Researcher: The target is a DUF3828 domain-containing protein: MNWIGPVIGGALFVAGLLTSAGPGLAAGSDDGFATFWTQFKAAVGKSDQKAVSDMIKYPVLYQDLRRAAEFPVIWKGAFRPAHRACLAKQKPVKDTSPKGVVTYSAFCDSIIYSFAKDESGWKLTDFGVDD

The starting antibody Fv, numbered sequentially along its heavy (HC) and light (LC) chains, is: VH: QVQLVQSGAELKKPGASVKLSCKASGYTFTDNKDSWVKQATGQGLEWIGEIFTETGIAYYNEKFKGRATLTADKSTSTAYMELRSLRSEDSAVYFCARSLSYPSPGIWGTGTTVTVSS VL: DIQMTQSPSSLSASVGDRVTITCKASDHVRKFVAWYQQKPGQAPRLLISGASKLATGVPSRFSGSGTGKDYTLTISSLQPEDFATYYCQQYLEPPHTFGGGTKVEIK

Computed backbone of the complex, before any changes:
Amino acid sequence: MNWIGPVIGGALFVAGLLTSAGPGLAAGSDDGFATFWTQFKAAVGKSDQKAVSDMIKYPVLYQDLRRAAEFPVIWKGAFRPAHRACLAKQKPVKDTSPKGVVTYSAFCDSIIYSFAKDESGWKLTDFGVDD
Amino acid sequence: QVQLVQSGAELKKPGASVKLSCKASGYTFTDNKDSWVKQATGQGLEWIGEIFTETGIAYYNEKFKGRATLTADKSTSTAYMELRSLRSEDSAVYFCARSLSYPSPGIWGTGTTVTVSS
Amino acid sequence: DIQMTQSPSSLSASVGDRVTITCKASDHVRKFVAWYQQKPGQAPRLLISGASKLATGVPSRFSGSGTGKDYTLTISSLQPEDFATYYCQQYLEPPHTFGGGTKVEIK
């Protein structure tokens, strides 16, 4: 449930999901990924290649180490129509390493799209192959 | 067996240009990366640049960017490196190398010797 | 440019010895490090890519490790055919700089 309601004094407030400030527990302390994911899906869904490329952290490993000028290769191979449709419906899986590093991964058509945050924000950082 | 066949030795005068070739034996060019590496006699390896054959996009060591040009011809499965305004310090063996299964070059040509002397 | 400082510049060892060669990068290279072997008069031969992935056909006595700025090549039991010069290379960003090389001489 959702927030806000409650609350009488409380704000408004809750949900089958919690308080407080409670934010979205699904978001896990508001790490900003949900906002990024919404923007990423919108860019992919519109085939906005420049916007998608700007959401990639270069250099990125896709078949070889790719720099931004090579984005057309990435788009042609990893963002085919079936990939774009699949990504629109994906719910990325959160993973936290033993050292506390958070990543998200989405899976489409044997490609693993991995996302991580750096000082500039969330980026697509890796293209893997699902075994 | 995949091999990279490099063009023959070159003797040049200062100020001239040289264009070296590197052809994949028995295979059609695929979307691969060709790298070029310099080694002067008794010296280490120096990266010149690389080119992606499908797009023609190249990256250069800035030391060579004004004088080196990398190209590829998919129809002949051949990569080229042209080095202009040759100097005596350009005398070296020039290797081409190809990345197939690894981002790092796993297949190397035997090198082309370039000698620049007056 | 990212510099690769390789050490030692040369070493002598006996057959059967464990040999370790190091490369330190001037900036983090995210394991985009390769190691090559070169014998006199020959082209370099790829040994390791991705800091630790053994290339096809390379004997298992060769191994690589490292993260961040610090990388190593290890030969667990030196053989007579391992007399050569070894180079590291970073390939995270152009120029894809090589280390200065390590000449391994067998006693």

Modeller: Every structure and outcome here reflects a computed prediction of the interface, not a laboratory measurement.

Researcher: HC S99 grazes target D64, and LC P94 rests on target R67. Does combining HC S99A with LC P94V sacrifice binding strength?

Modeller: Yes, predicted strength is sacrificed, and the starting design remains the incumbent. No reliable pose emerges, so contacts cannot show which substitution is responsible.

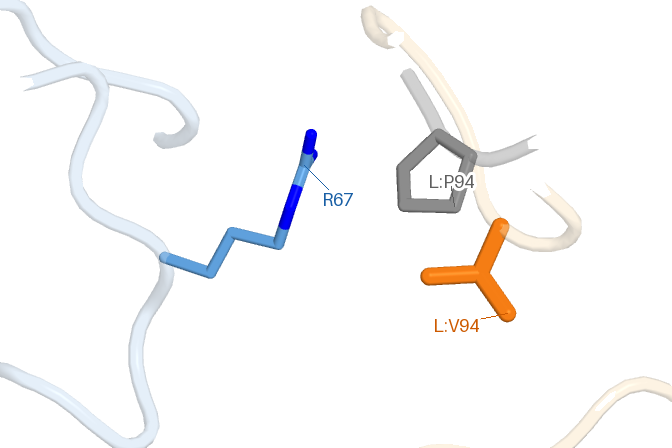
LC P94V beside target R67, with the old side chain gray, the new one orange and target residues blue. Only one of the repeated predictions is pictured each time, with dashes for its possible hydrogen bonds; the text goes by what most predictions agree on, which may be fewer bonds.

Researcher: HC F52 lies against target D64, R66 and E70, and HC I57 against target A69 and E70. Suppose someone swaps in HC F52K and I57K. Is that an upgrade?

Modeller: No, a predicted downgrade, with no dependable pose. Despite the nearby acids, this patch may prefer nonpolar packing to flexible, charged lysines.

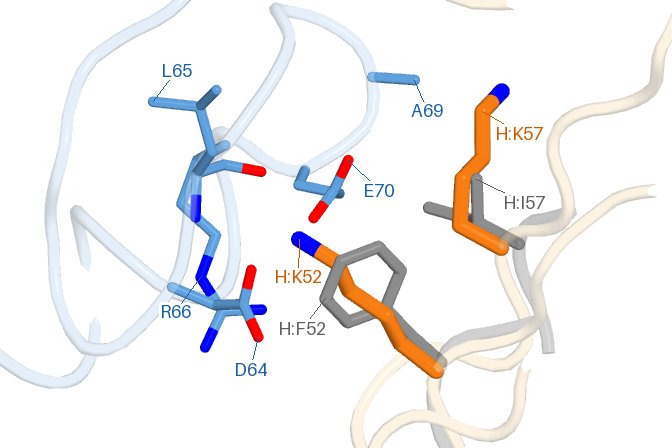
HC F52K and I57K overlaid on the earlier pose, near target D64, R66, A69 and E70.

Researcher: HC S101 has no stable contact, while LC P94 meets target R67. Does HC S101Y with LC P94V enhance binding?

Modeller: Yes, it enhances predicted binding and becomes the incumbent. LC V94 still packs against target R67, which gains a hydrogen bond from the LC Y91 backbone, while HC Y101 finds no steady partner. Replacing proline may let the LC loop adjust, though neither substitution is isolated.

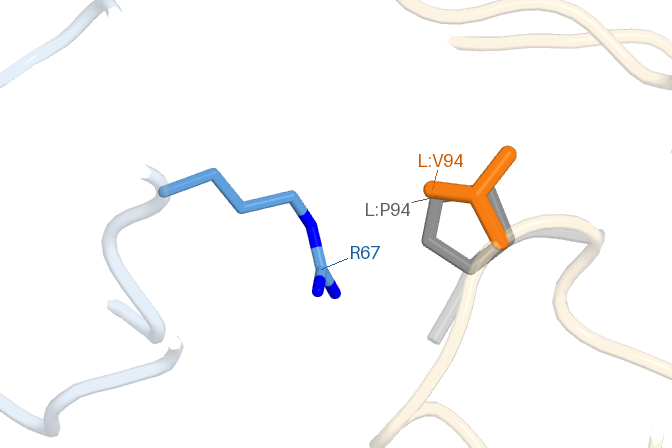
LC P94V next to target R67.

Researcher: HC D31 brushes target Q63. HC Y59 packs against target R67 and E70, hydrogen bonding to the latter. Do HC D31P and Y59K cost binding strength?

Modeller: Yes, modelled strength falls sharply, and the pose is uncertain. Lysine may forfeit the ring's packing and repel target R67, while proline could distort its own loop.

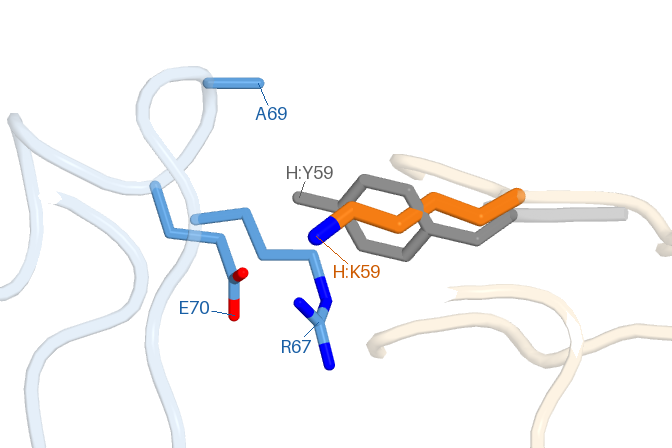
HC Y59K overlaid on the earlier pose, with target R67, A69 and E70.

Researcher: Neither HC E54 nor HC G106 consistently touches the target. Would HC E54F with G106D be an upgrade?

Modeller: No, a large predicted downgrade, without a trustworthy pose. The contacts don't explain it, although losing a flexible glycine could alter the loop's shape.

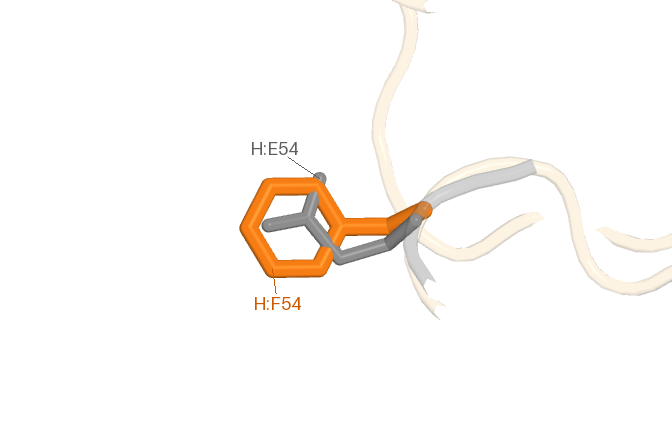
HC E54F, with no target residue close enough to draw.

Researcher: HC F52 now leans on target D64 and E70, and HC Y101 has no regular partner. Does HC F52V with Y101D enhance binding?

Modeller: Yes, computed binding improves, making this the incumbent. HC V52 keeps the packing against target E70, and HC D101 makes no lasting contact. HC K33 moves its salt bridge from target D64 to E70 and hydrogen bonds to the target L65 backbone, though it nears the like charge of target R67. The smaller valine may give that lysine room, but the two substitutions' effects are not separated.

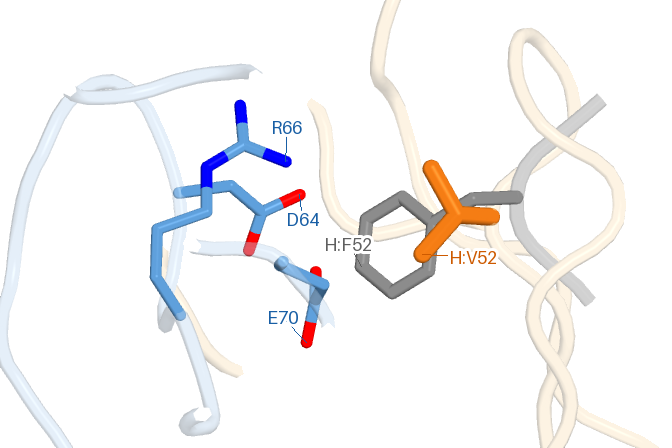
HC F52V among target D64, R66 and E70.

Researcher: HC V52 contacts target E70, and HC P103 contacts target L61. LC Y91 packs against target L65, and its backbone bonds to target R67. Do HC V52F, HC P103D and LC Y91L sacrifice strength?

Modeller: Yes, a great deal in the prediction, with no convincing pose. Placing a charge against target L61 is plausibly costly, but any of the three could contribute.

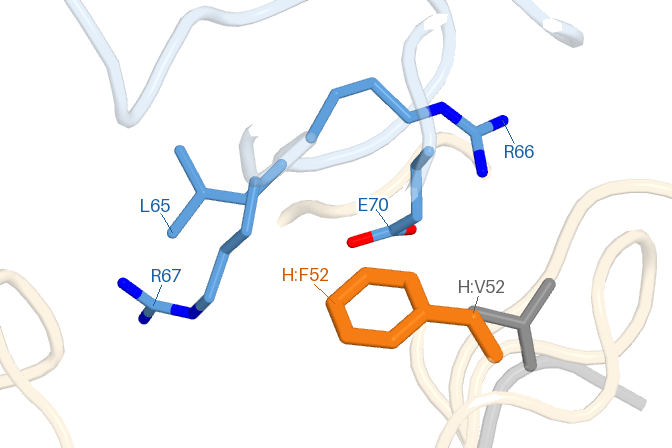
HC V52F overlaid on the earlier pose, near target L65, R66, R67 and E70.

Researcher: HC K33 touches target D64, bonds to the target L65 backbone and pairs with target E70. LC H96 hydrogen bonds to target R67, while HC Y102 lacks a steady contact. Suppose someone introduces HC K33Y, HC Y102A and LC H96L. Is that an upgrade?

Modeller: No, a steep predicted downgrade, and the placement is unresolved. Losing the lysine's polar network is one possible cause, though three changes coincide.

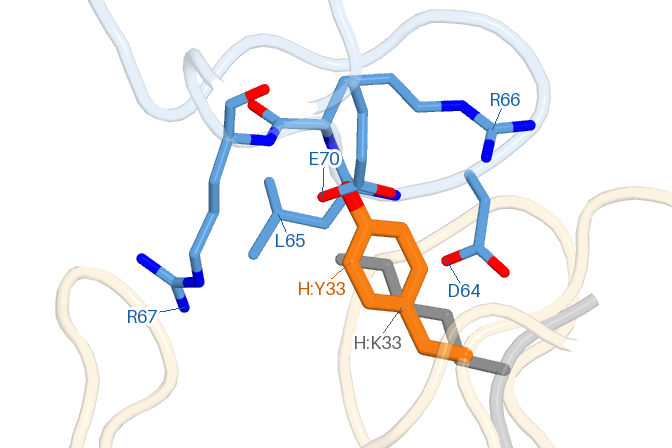
HC K33Y overlaid on the earlier pose, near target D64, L65, R67 and E70.

Researcher: HC E54 and Y102 both lack stable contacts. Does the HC E54Y and Y102A variant enhance binding?

Modeller: No, it reduces expected binding. HC Y54 only skims target K76, and HC A102 skims target Q63. HC D31 gains packing with target V73 and LC F32 with target L61, while LC R30 loses its packing with target K57. These mixed changes offer no clear explanation.

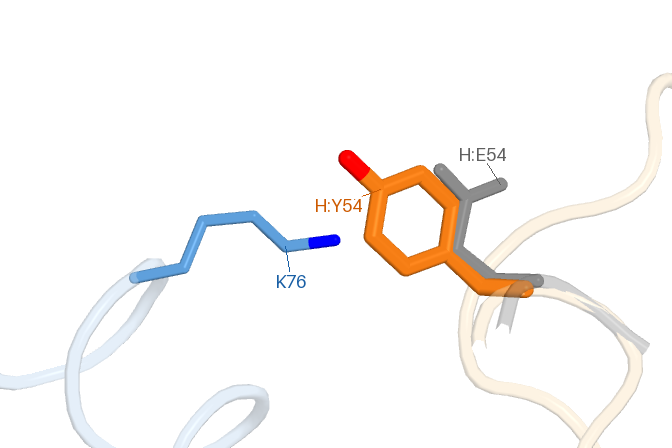
HC E54Y near target K76, with the old binder overlaid on the new pose.

Researcher: HC Y59 engages target R67 and E70. LC L92 sits against target P59, with its backbone bonded to target R67. Do HC Y59S and LC L92N give up strength?

Modeller: Yes, predicted strength drops heavily. HC S59 holds no steady contact, and LC N92 keeps the backbone bond but loses the packing. HC D31 gains contact with target V73 and a salt bridge to target K76, apparently too little to replace what the tyrosine and leucine provide.

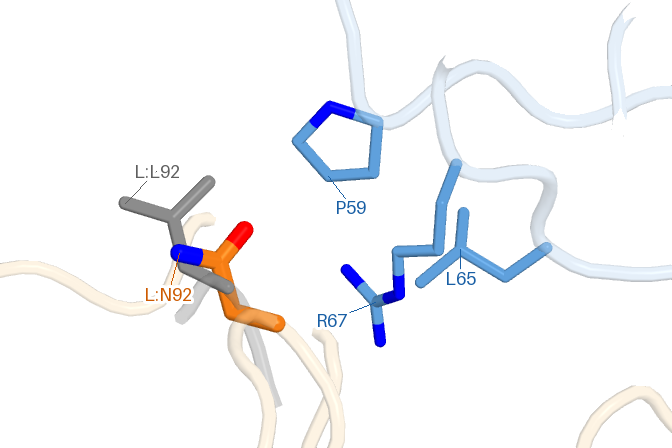
LC L92N with target P59, L65 and R67.

Researcher: With HC Y59 against target R67 and E70, and HC P103 against target L61, would HC Y59D plus P103H be an upgrade?

Modeller: No, a major computed downgrade, with no credible pose. Aspartate lacks the ring and may repel target E70, while histidine may fit poorly against target L61.

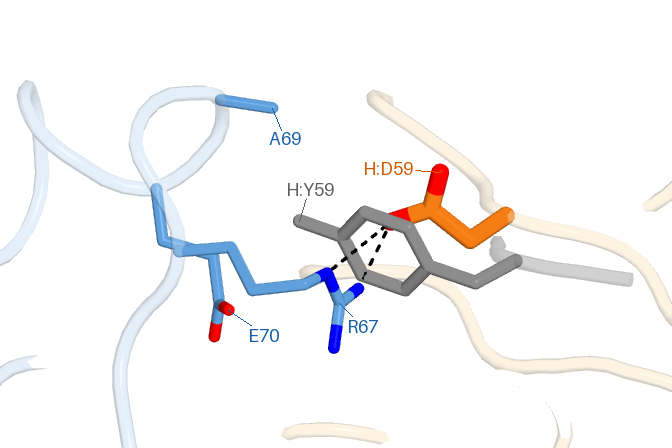
HC Y59D beside target R67, A69 and E70.

Researcher: HC I57 covers target A69 and E70, next to HC Y59 on target R67 and E70. Does HC I57V with Y59P enhance binding?

Modeller: No, it greatly reduces modelled binding. HC V57 reaches only target A69, and HC P59 has no stable contact. Every design replacing HC Y59 fares far worse, suggesting that its ring and hydroxyl matter, although each carries another substitution.

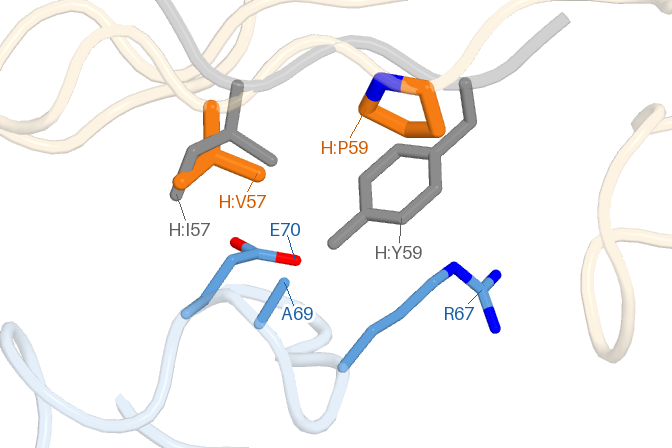
HC I57V and Y59P with target R67, A69 and E70.

Researcher: HC D101 and Y102 have no steady partners, and LC H96 hydrogen bonds to target R67. Do HC D101Y, HC Y102A and LC H96L sacrifice strength?

Modeller: No, predicted strength improves, and this becomes the incumbent. HC Y101 packs against target Q63 and forms a backbone hydrogen bond to target D64. HC A102 lightly touches target L61, Q63, D64 and L65, and LC L96 just grazes target R67. Packing is lost between HC K33 and target D64, and between LC F32 and target L65.

HC Y101 makes no steady contact in the earlier incumbent with HC Y102, so a smaller neighbour may help it settle. HC Y102A and LC H96L also appear in losing designs, so their value probably depends on context.

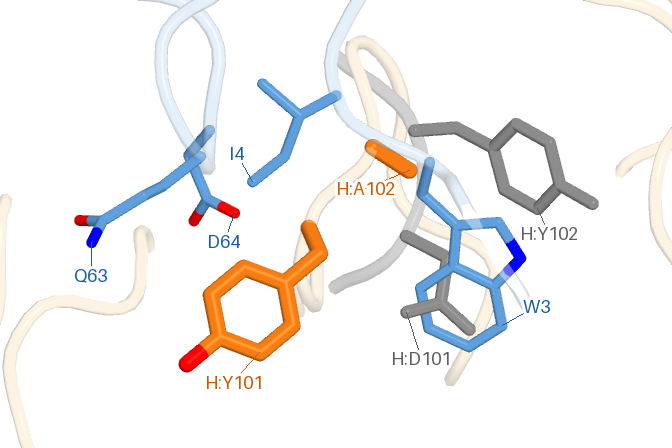
HC D101Y and Y102A near target W3, I4, Q63 and D64, with the old binder overlaid on the new pose.

Researcher: HC K33 now hydrogen bonds with target D64 and L65 and forms a salt bridge with target E70, which HC V52 also touches. Suppose someone swaps in HC K33Y and V52F. Is that an upgrade?

Modeller: No, a severe predicted downgrade. Both rings pack against target E70, with HC Y33 hydrogen bonding to it and HC F52 also reaching target A69. The pose shifts: HC D31 meets target V73 and HC T55 meets target A69 and P72, but HC I57 and Y59 lose target E70. The added bulk probably displaces those contacts, and tyrosine cannot replace the salt bridge.

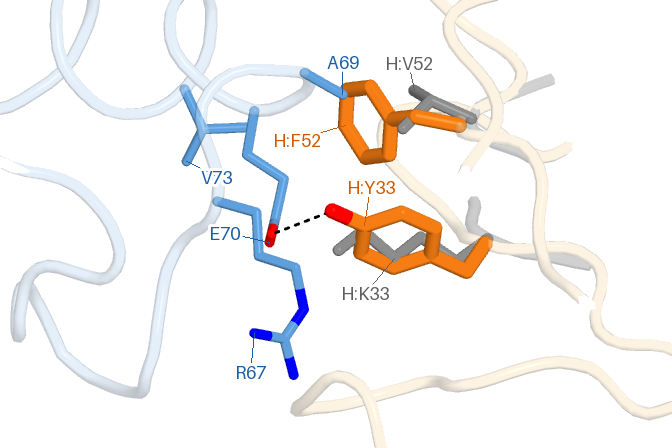
HC K33Y and V52F near target R67, A69, E70 and V73, with the old binder overlaid on the new pose.

Researcher: Which design is best overall?

Modeller: The one carrying HC F52V, S101Y and Y102A with LC P94V and H96L. It is predicted to bind far better than the start, with moderate confidence in its interface: VH: QVQLVQSGAELKKPGASVKLSCKASGYTFTDNKDSWVKQATGQGLEWIGEIVTETGIAYYNEKFKGRATLTADKSTSTAYMELRSLRSEDSAVYFCARSLYAPSPGIWGTGTTVTVSS VL: DIQMTQSPSSLSASVGDRVTITCKASDHVRKFVAWYQQKPGQAPRLLISGASKLATGVPSRFSGSGTGKDYTLTISSLQPEDFATYYCQQYLEVPLTFGGGTKVEIK

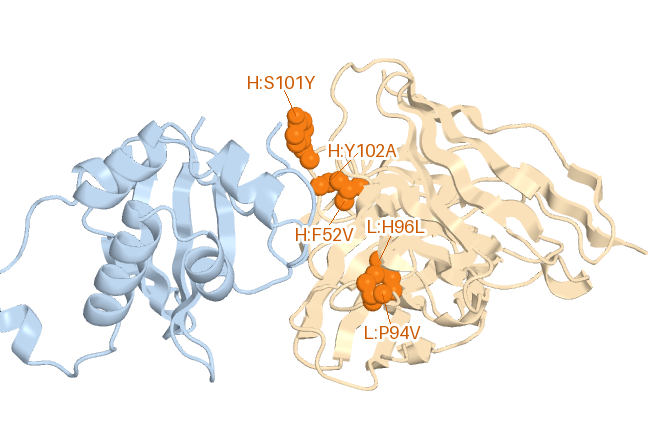
The whole final complex, with the target pale blue, the binder pale orange and side chains that differ from the start as orange spheres.

Researcher: What does this target want from a binder?

Modeller: The predictions favor an interface built around target R67 and E70, with tyrosine at HC 59 spanning both. Target E70 takes a lysine at HC 33 and aliphatic packing from HC V52 and I57. Target R67 takes a salt bridge from HC E50, packing from LC V94 and backbone hydrogen bonds from LC Y91 and L92.

Nearby, they favor nonpolar or aromatic cover: LC F32 and L92 on target P59, HC P103 on target L61, LC Y91 on target L65, and HC Y101, beside a small HC A102, on target Q63. They argue against replacing HC Y59, putting rings at HC 33 and 52, or adding charge at HC 52, 57 or 103, though all of this is inferred from substitutions made in combination.